Researcher: The target is a flavodoxin-like domain-containing protein from Bacillota: MRVLIMHSGEGKIADLAQSLQRSFEKEGSRADLVSAAEGSTPISSAPYDLVCLLSSFSGLFKPKVPVEIDNILKRCTRLEGKKGAAFVPAKLGSTKALRLLMSLMERQGMIVDYFSTLSSPADAQSAAQRLASTAR

The starting nanobody, numbered sequentially along its chain, is: QVQLQESGGGLVQAGGSLRLSCAASGSLFGGFLMGWYRQAPGKQREFVAISYRRSSMEAGSVKGRFTISRDNAKNTVYLQMNSLEPEDTAVYYCNVLTEDAEYWGQGTQVTVSA

This is the structural model for those sequences.
């Protein structure tokens, strides 16, 4: 399976995105990383079977994601009908942040059938295993 | 406008099982999360499990023992709790989170005796 991993670009988030990439590769998939903090070039999702979005968030009761997340979703083409997976760090407010992130992806027409929190490389491996087994 | 009714709590021995149900009534539109939180005496309310459309996530502390499932036609969420331990003793709250609002049930007591 070919996976696109887009992330908000902060240090911990970038590290978790790299762990997720390595985990997909261990499962026999190809995974590309794109930082939302870098570049402005349009991205085509057409070559990918799955688009993962990893984001930090701030706030507890009305969480917000970085503006770069909105921007990278608008730069990405052919998202209508594309399978998506949403991830945020495990901390207070994560459930509301996941709801927000999934809404942003669904407004692009994506089908978001997987979501989780990530706090460690072990969490990333577990997510990749589940997503790879569903694709098989 | 949305009301949540939990059921299925009670007293059970360690190692036993319970199944909680939560039925949502009222006007619910669009995508919304349904799930379970719990609060033990003297502790903060903590996440247990959520379901969104056809996907779900359980807290690490209950993964493998608890399973959330959802009947979208009935707007009902279930929590199957297996291999119960005394540490699972708590009031279990149903939760619905829409884009605009959050709703809570009144809670159902689960007590696990040694």
């Amino acid at each position: 399976m070919r996976v696109l991993i887009m992330h908000s670009g902060e240090g911990k988030i970038a590290d978790l995105a790299q762990s997720l990439q390595r985990s997909f590769e261990k499962e026999g998939s190809r995974a590309d990383l794109v930082s939302a903090a870098e570049g402005s070039t349009p991205i085509s999702s057409a070559p990918y079977d799955l688009v993962c979005l990893l984001s930090s968030f701030s706030g507890l009761f009305k969480p917000k994601v970085p503006v770069e997340i909105d921007n990278i979703l608008k730069r990405c083409t052919r998202l209508e009908g594309k399978k998506g997976a949403a991830f945020v760090p495990a901390k207070l407010g994560s459930t509301k942040a996941l709801r927000l992130l999934m809404s942003l992806m669904e407004r692009q027409g994506m089908i978001v059938d997987y979501f989780s929190t990530l706090s460690s490389p072990a969490d990333a491996q577990s997510a990749a295993q589940r997503l790879a087994s569903t694709a098989r | 406008q949305v009301q949540l009714q939990e059921s299925g709590g009670g007293l059970v021995q360690a190692g036993g099982s319970l199944r909680l149900s939560c039925a949502a009534s009222g006007s619910l539109f669009g995508g919304f999360l349904m799930g379970w939180y719990r609060q033990a005496p003297g502790k903060q309310r903590e996440f247990v499990a959520i379901s969104y459309r056809r996907s779900s996530m359980e807290a690490g502390s209950v993964k493998g023992r608890f399973t959330i499932s959802r009947d979208n036609a009935k707007n009902t969420v279930y929590l199957q709790m297996n291999s119960l331990e005394p540490e699972d003793t708590a009031v279990y709250y149903c939760n619905v989170l829409t884009e605009d609002a959050e709703y809570w049930g009144q809670g159902t007591q689960v007590t696990v005796s040694a």

Modeller: All structures and binding changes here are computed predictions, not measurements.

Researcher: Binder I50, in CDR2, rests against target T95 and F115. Would the I50E variant be predicted to lose grip on the target?

Modeller: Yes, its predicted grip loosens sharply, and no reliable bound arrangement emerges. Burying a charged carboxylate beside the target's F115 ring probably costs hydration with little in return. The binder keeps I50.

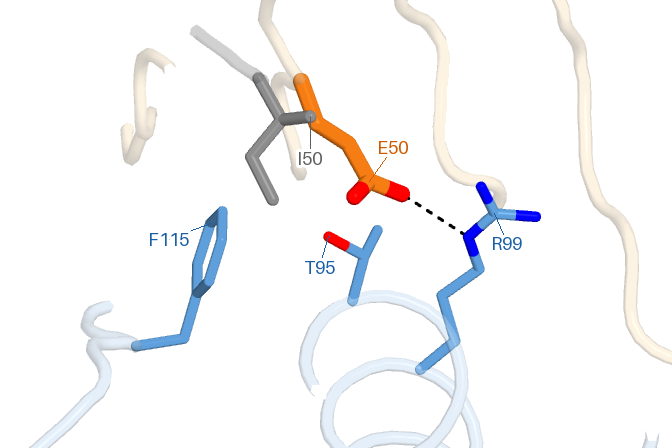
Binder I50E beside target T95, R99 and F115, with the old side chain gray, the new one orange and target residues blue. Only one of the repeated predictions is pictured each time, with dashes for its possible hydrogen bonds; the discussion ignores those that don't recur across predictions.

Researcher: Binder Y52 contacts target M102 and F115 and hydrogen-bonds to E106. Binder S55 touches target F115 and hydrogen-bonds to the D113 backbone. What's the verdict on Y52Q/S55A?

Modeller: Favourable: predicted binding improves, making this the best design so far. Binder Q52 hydrogen-bonds to target R99 as well as E106, still touching M102 and F115. Binder A55 gives up the backbone bond but stays against target F115, which binder L33 now reaches and M57 leaves. Binder K63 also moves away from the like-charged target R130. Glutamine's amide both donates and accepts hydrogen bonds, which may suit its oppositely charged partners, though either mutation could supply the gain.

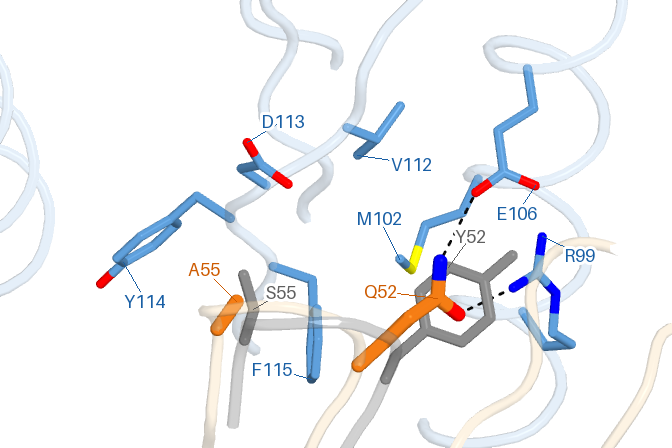
Binder Y52Q/S55A with target R99, M102, E106, D113 and F115.

Researcher: In CDR3, binder E99 touches target S103 and forms a salt bridge with R107. What is the expected affinity change for E99V?

Modeller: A large decrease, with no dependable placement on the target. Valine is short and uncharged, so losing the pairing with target R107 is the likely cause.

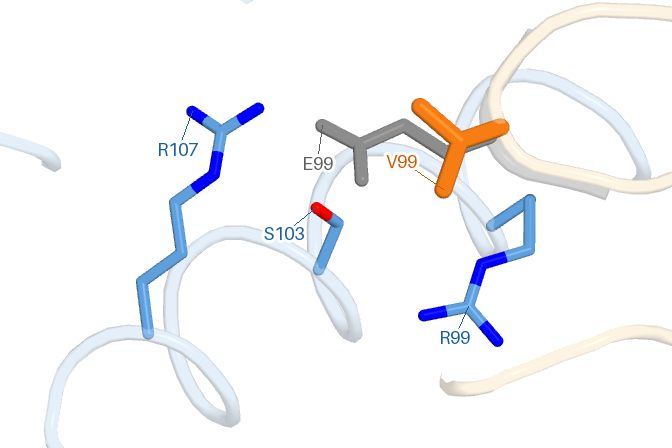
Binder E99V laid onto the earlier design's pose, near target R99, S103 and R107.

Researcher: Binder I50 lies against target T95 and F115, while binder R53 now pairs with target D113. Would I50G/R53E loosen the modelled grip?

Modeller: Yes, severely, leaving the complex uncertain. Glycine removes a hydrophobic side chain, and glutamate puts negative charge near the target's aspartate. Either could be responsible.

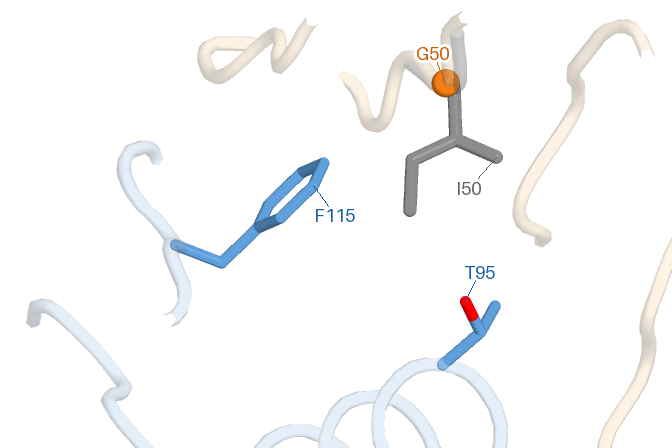
Binder I50G laid onto the earlier design's pose, beside target T95 and F115.

Researcher: Binder S51 only grazes target F115, whereas binder L97 sits against target T95, K96 and R99. What's the verdict on S51V/L97E?

Modeller: Unfavourable, with much weaker predicted binding and no trustworthy geometry. Glutamate might seem suited to those basic neighbours, but leucine may be using their hydrocarbon stems. Alternatively, the branched valine could disturb CDR2.

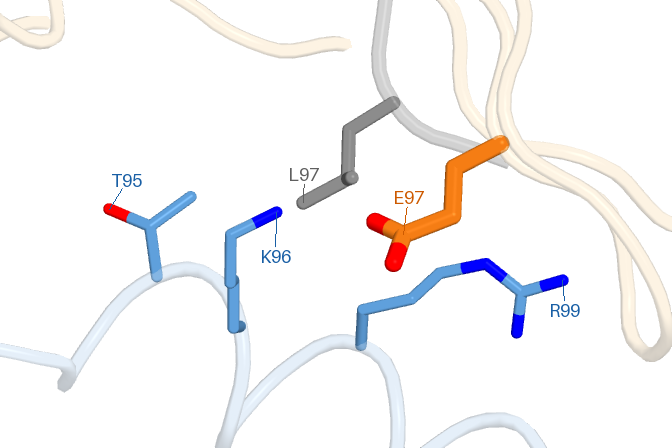
Binder L97E with target T95, K96 and R99.

Researcher: Binder F32 and T98 each brush target R99, and binder E58 has no lasting contact. What affinity change is expected for F32Y/E58Y/T98L?

Modeller: An increase, so all three carry forward. The new side chains remain just as peripheral. Elsewhere, binder M57 gains contact with target L98, and binder R54 loses its salt bridge to target D113. These contacts don't readily explain the improvement.

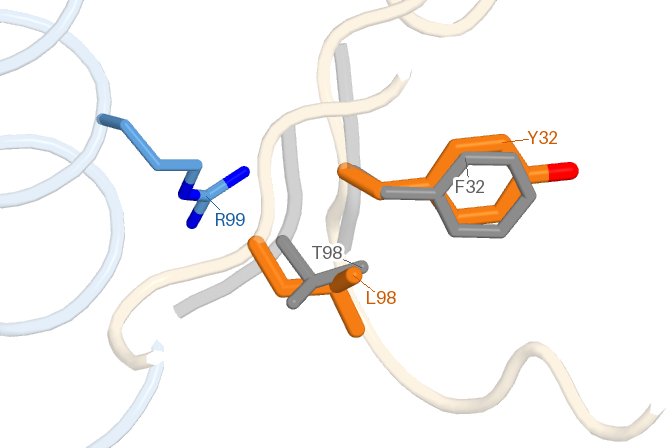
Binder F32Y/T98L near target R99.

Researcher: Binder Q52 hydrogen-bonds to target R99 and E106 and touches M102, while binder L98 skims target R99. Would reverting both, Q52Y/L98T, be predicted to cost grip?

Modeller: Yes, the modelled grip loosens. Binder Y52 contacts target M102, E106 and F115 but lacks the bond to R99, and binder T98 stays marginal. Binder R53 gains a salt bridge to target E106, while binder L33 leaves target F115. The missing hydrogen bond may matter, though the reversions aren't separated.

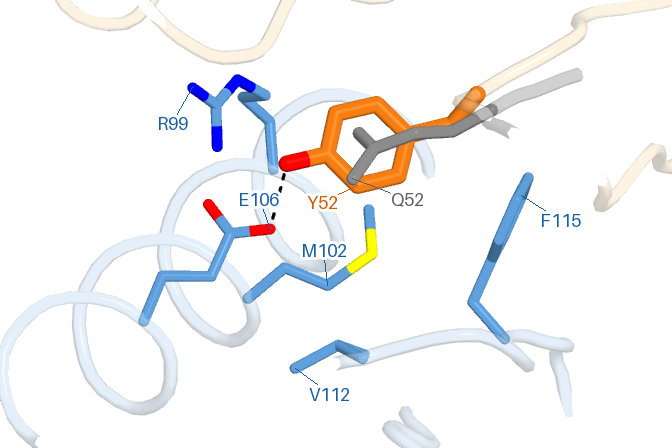
Binder Q52Y among target R99, M102, E106 and F115.

Researcher: Binder R53 forms a salt bridge with target D113, and binder S56 hardly reaches target F115. What's the verdict on R53L/S56D?

Modeller: Strongly unfavourable for predicted binding, with no settled docking position. The candidate removes a positive partner for target D113 and adds a negative charge to the same loop, plausibly turning attraction into repulsion.

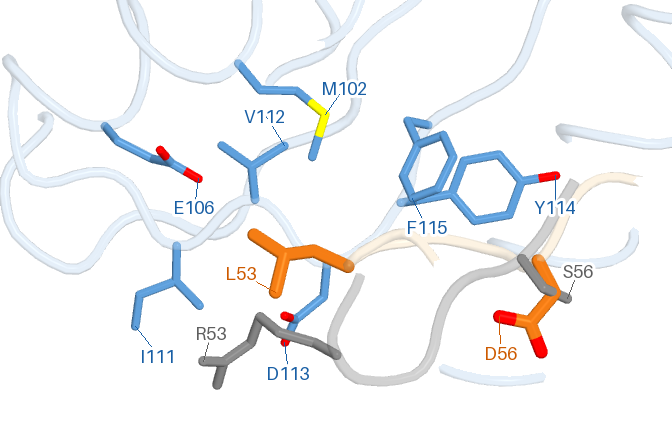
Binder R53L/S56D laid onto the earlier design's pose, near target E106, D113 and F115.

Researcher: Binder Q52 bonds to target R99 and E106, and binder L97 meets target T95, K96 and R99. What is the expected affinity change for Q52L/L97Y?

Modeller: A steep decrease, and the new contacts can't be read reliably. Leucine cannot make glutamine's side-chain hydrogen bonds, and tyrosine may crowd the target helix. Either or both could hurt.

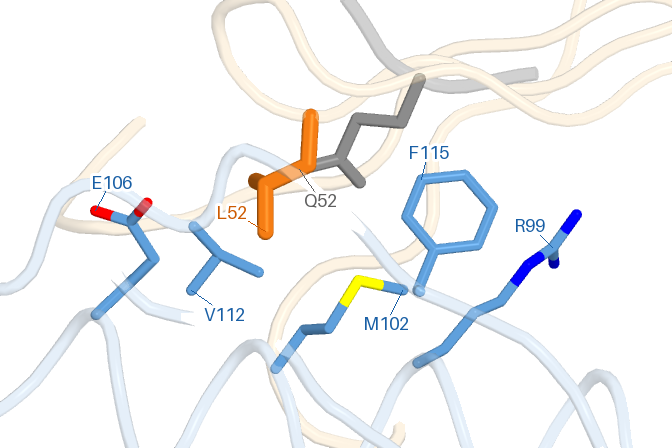
Binder Q52L with target R99, M102, E106 and F115.

Researcher: L97Q alone replaces that same binder leucine against target T95, K96 and R99. Would it lose grip?

Modeller: No, its predicted grip stays about the same. Binder Q97 loses target T95 but still lies against K96 and R99, suggesting that a flexible, neutral side chain of similar size is enough. The best design so far keeps L97.

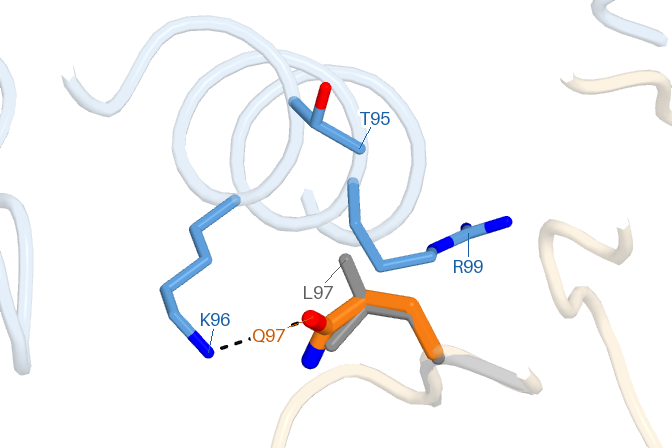
Binder L97Q beside target T95, K96 and R99.

Researcher: In CDR1, binder L33 touches target R99 and F115. What's the verdict on L33W?

Modeller: Unfavourable: computed binding is far weaker, with no convincing complex. Tryptophan's fused rings are probably too bulky or poorly shaped for the space between the target's helix and strand.

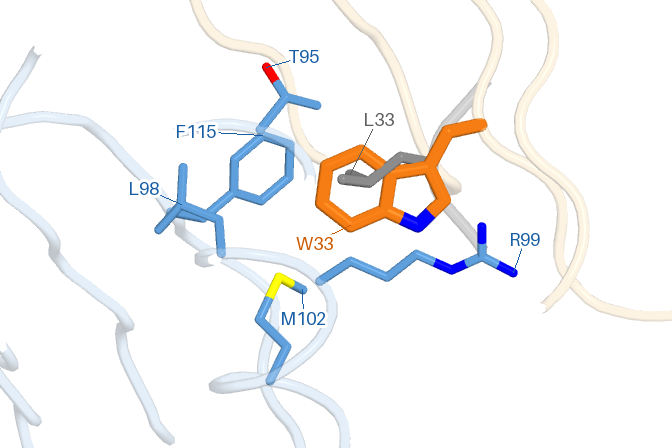
Binder L33W among target T95, L98, R99, M102 and F115.

Researcher: Binder L33 contacts target R99 and F115, binder S51 grazes that same ring, and binder E99 meets target S103 and R107. How is affinity expected to change with L33Y/S51L/E99Q?

Modeller: It drops greatly in the prediction, and the binding mode is unresolved. Glutamine removes the charge that pairs with target R107, tyrosine might bury an unpartnered hydroxyl, and leucine adds bulk to CDR2. Their effects can't be separated.

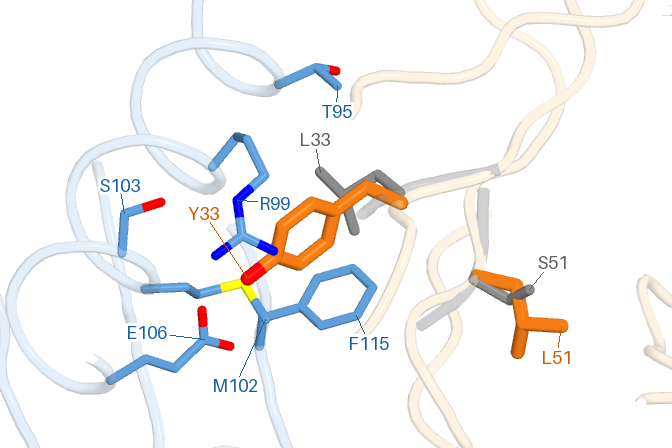
Binder L33Y/S51L laid onto the earlier design's pose, near target T95, R99, M102 and F115.

Researcher: Binder Y32 and L98 lightly touch target R99, while binder Q52 bonds to it and to target E106. Would Y32F/Q52Y/L98T lose grip?

Modeller: Yes, its predicted grip weakens. Binder F32 has no stable contact, T98 remains marginal, and Y52 again bonds to target E106 but not R99. Binder R53 switches its salt bridge from target D113 to E106, binder R54 picks up target D113, and binder E99 hydrogen-bonds to target S103. Those additions apparently don't compensate. The result resembles Q52Y/L98T, pointing toward that shared pair.

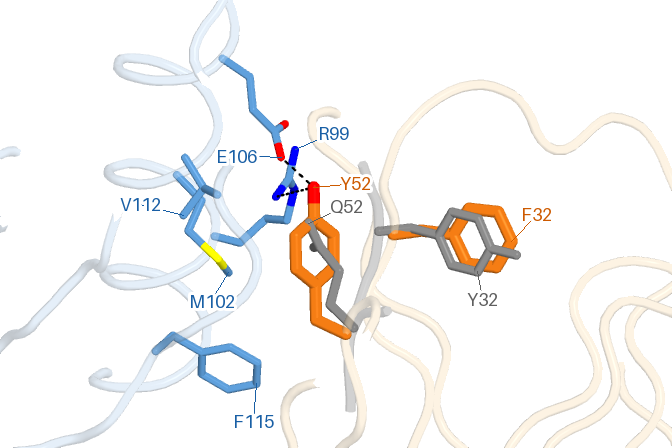
Binder Q52Y/Y32F with target R99, M102, E106 and F115.

Researcher: Binder A55 nestles against target Y114 and F115. What's the verdict on A55Y?

Modeller: Unfavourable, with weaker predicted binding. Binder Y55 reaches target D113, Y114 and R130 and hydrogen-bonds to T134, but leaves F115. Binder Y37 and F47 newly meet target T95. The large ring may shift the nanobody into a poorer fit despite the added contacts, so A55 stays.

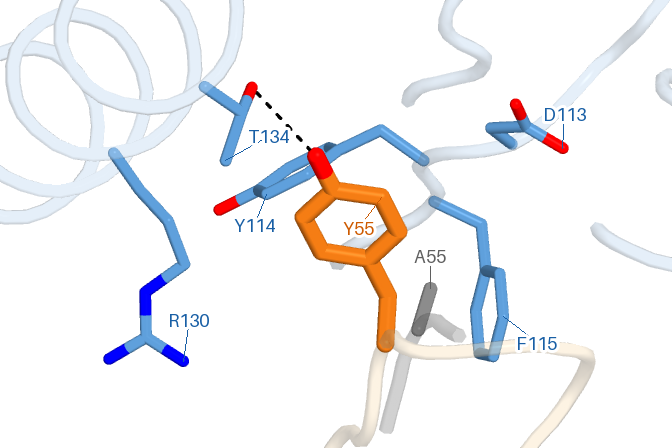
Binder A55Y with target D113, Y114, F115, R130 and T134.

Researcher: Binder G31 just brushes target R99 and E106, and binder M57 lies across target L98, F115, S116 and T117. What is the expected affinity change for G31P/M57E?

Modeller: A large decrease, without a credible bound structure. Proline may restrict the CDR1 backbone, while glutamate brings charge to a partly hydrophobic patch. Neither can be blamed alone.

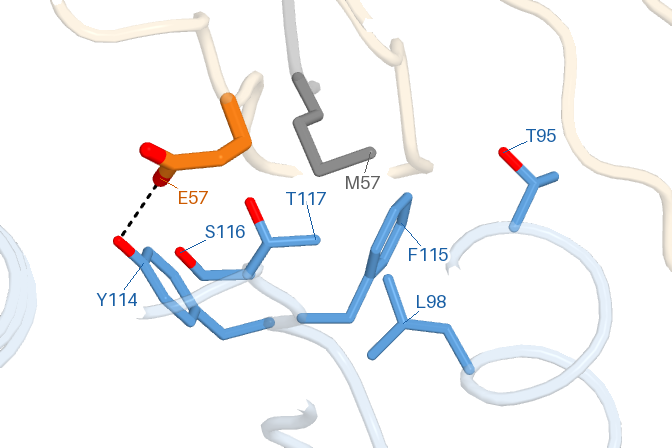
Binder M57E beside target L98, F115, S116 and T117.

Researcher: Binder L33 still rests against target R99 and F115. If the L33F variant were made, would it lose grip?

Modeller: No, its predicted grip tightens greatly, and the mutation is kept. Binder F33 retains target R99 and F115 and adds T95, L98 and M102. Binder E99 gains target L100, while binder Q52 loses its contact with target M102. A flat, nonpolar ring probably fills space that leucine leaves empty, without tryptophan's bulk.

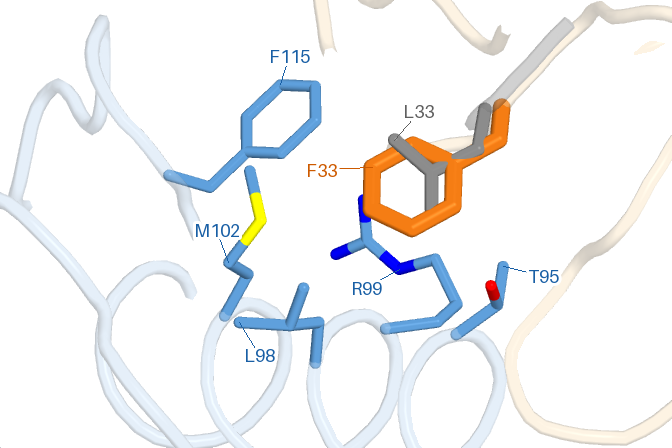
Binder L33F among target T95, L98, R99, M102 and F115.

Researcher: Which design is best overall?

Modeller: The one carrying F32Y/L33F/Y52Q/S55A/E58Y/T98L. It has a confidently modelled interface and far better predicted binding than the start: QVQLQESGGGLVQAGGSLRLSCAASGSLFGGYFMGWYRQAPGKQREFVAISQRRASMYAGSVKGRFTISRDNAKNTVYLQMNSLEPEDTAVYYCNVLLEDAEYWGQGTQVTVSA

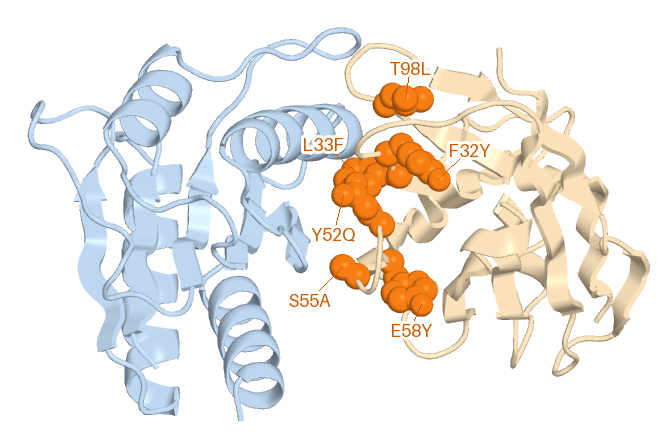
The whole final complex, with the target pale blue, the binder pale orange and side chains that differ from the start as orange spheres.

Researcher: So what does this target want from a binder?

Modeller: The predictions favour a closely fitted hydrophobic centre around target F115 and the neighbouring helix, supplied by binder F33, I50 and M57, with a small residue such as alanine at 55. Phenylalanine at 33 is the only gain traced to a single mutation.

Around that centre, they favour matched polar partners: binder Q52 with target R99 and E106, binder E99 with target R107, and binder R53 with target D113, although the evidence for 52 and 53 comes from combined mutations. Binder R54 and E102 also pair with target D113 and K96 respectively, but their importance is untested. Binder position 97 accepts leucine or glutamine.

On the binder, the predictions argue against glutamate at 50, valine at 99, tryptophan at 33 and tyrosine at 55. Less certainly, they also disfavour acidic residues at 53, 56, 57 and 97. Added bulk appears to help when it fits the available space, and extra contacts alone don't guarantee better predicted binding.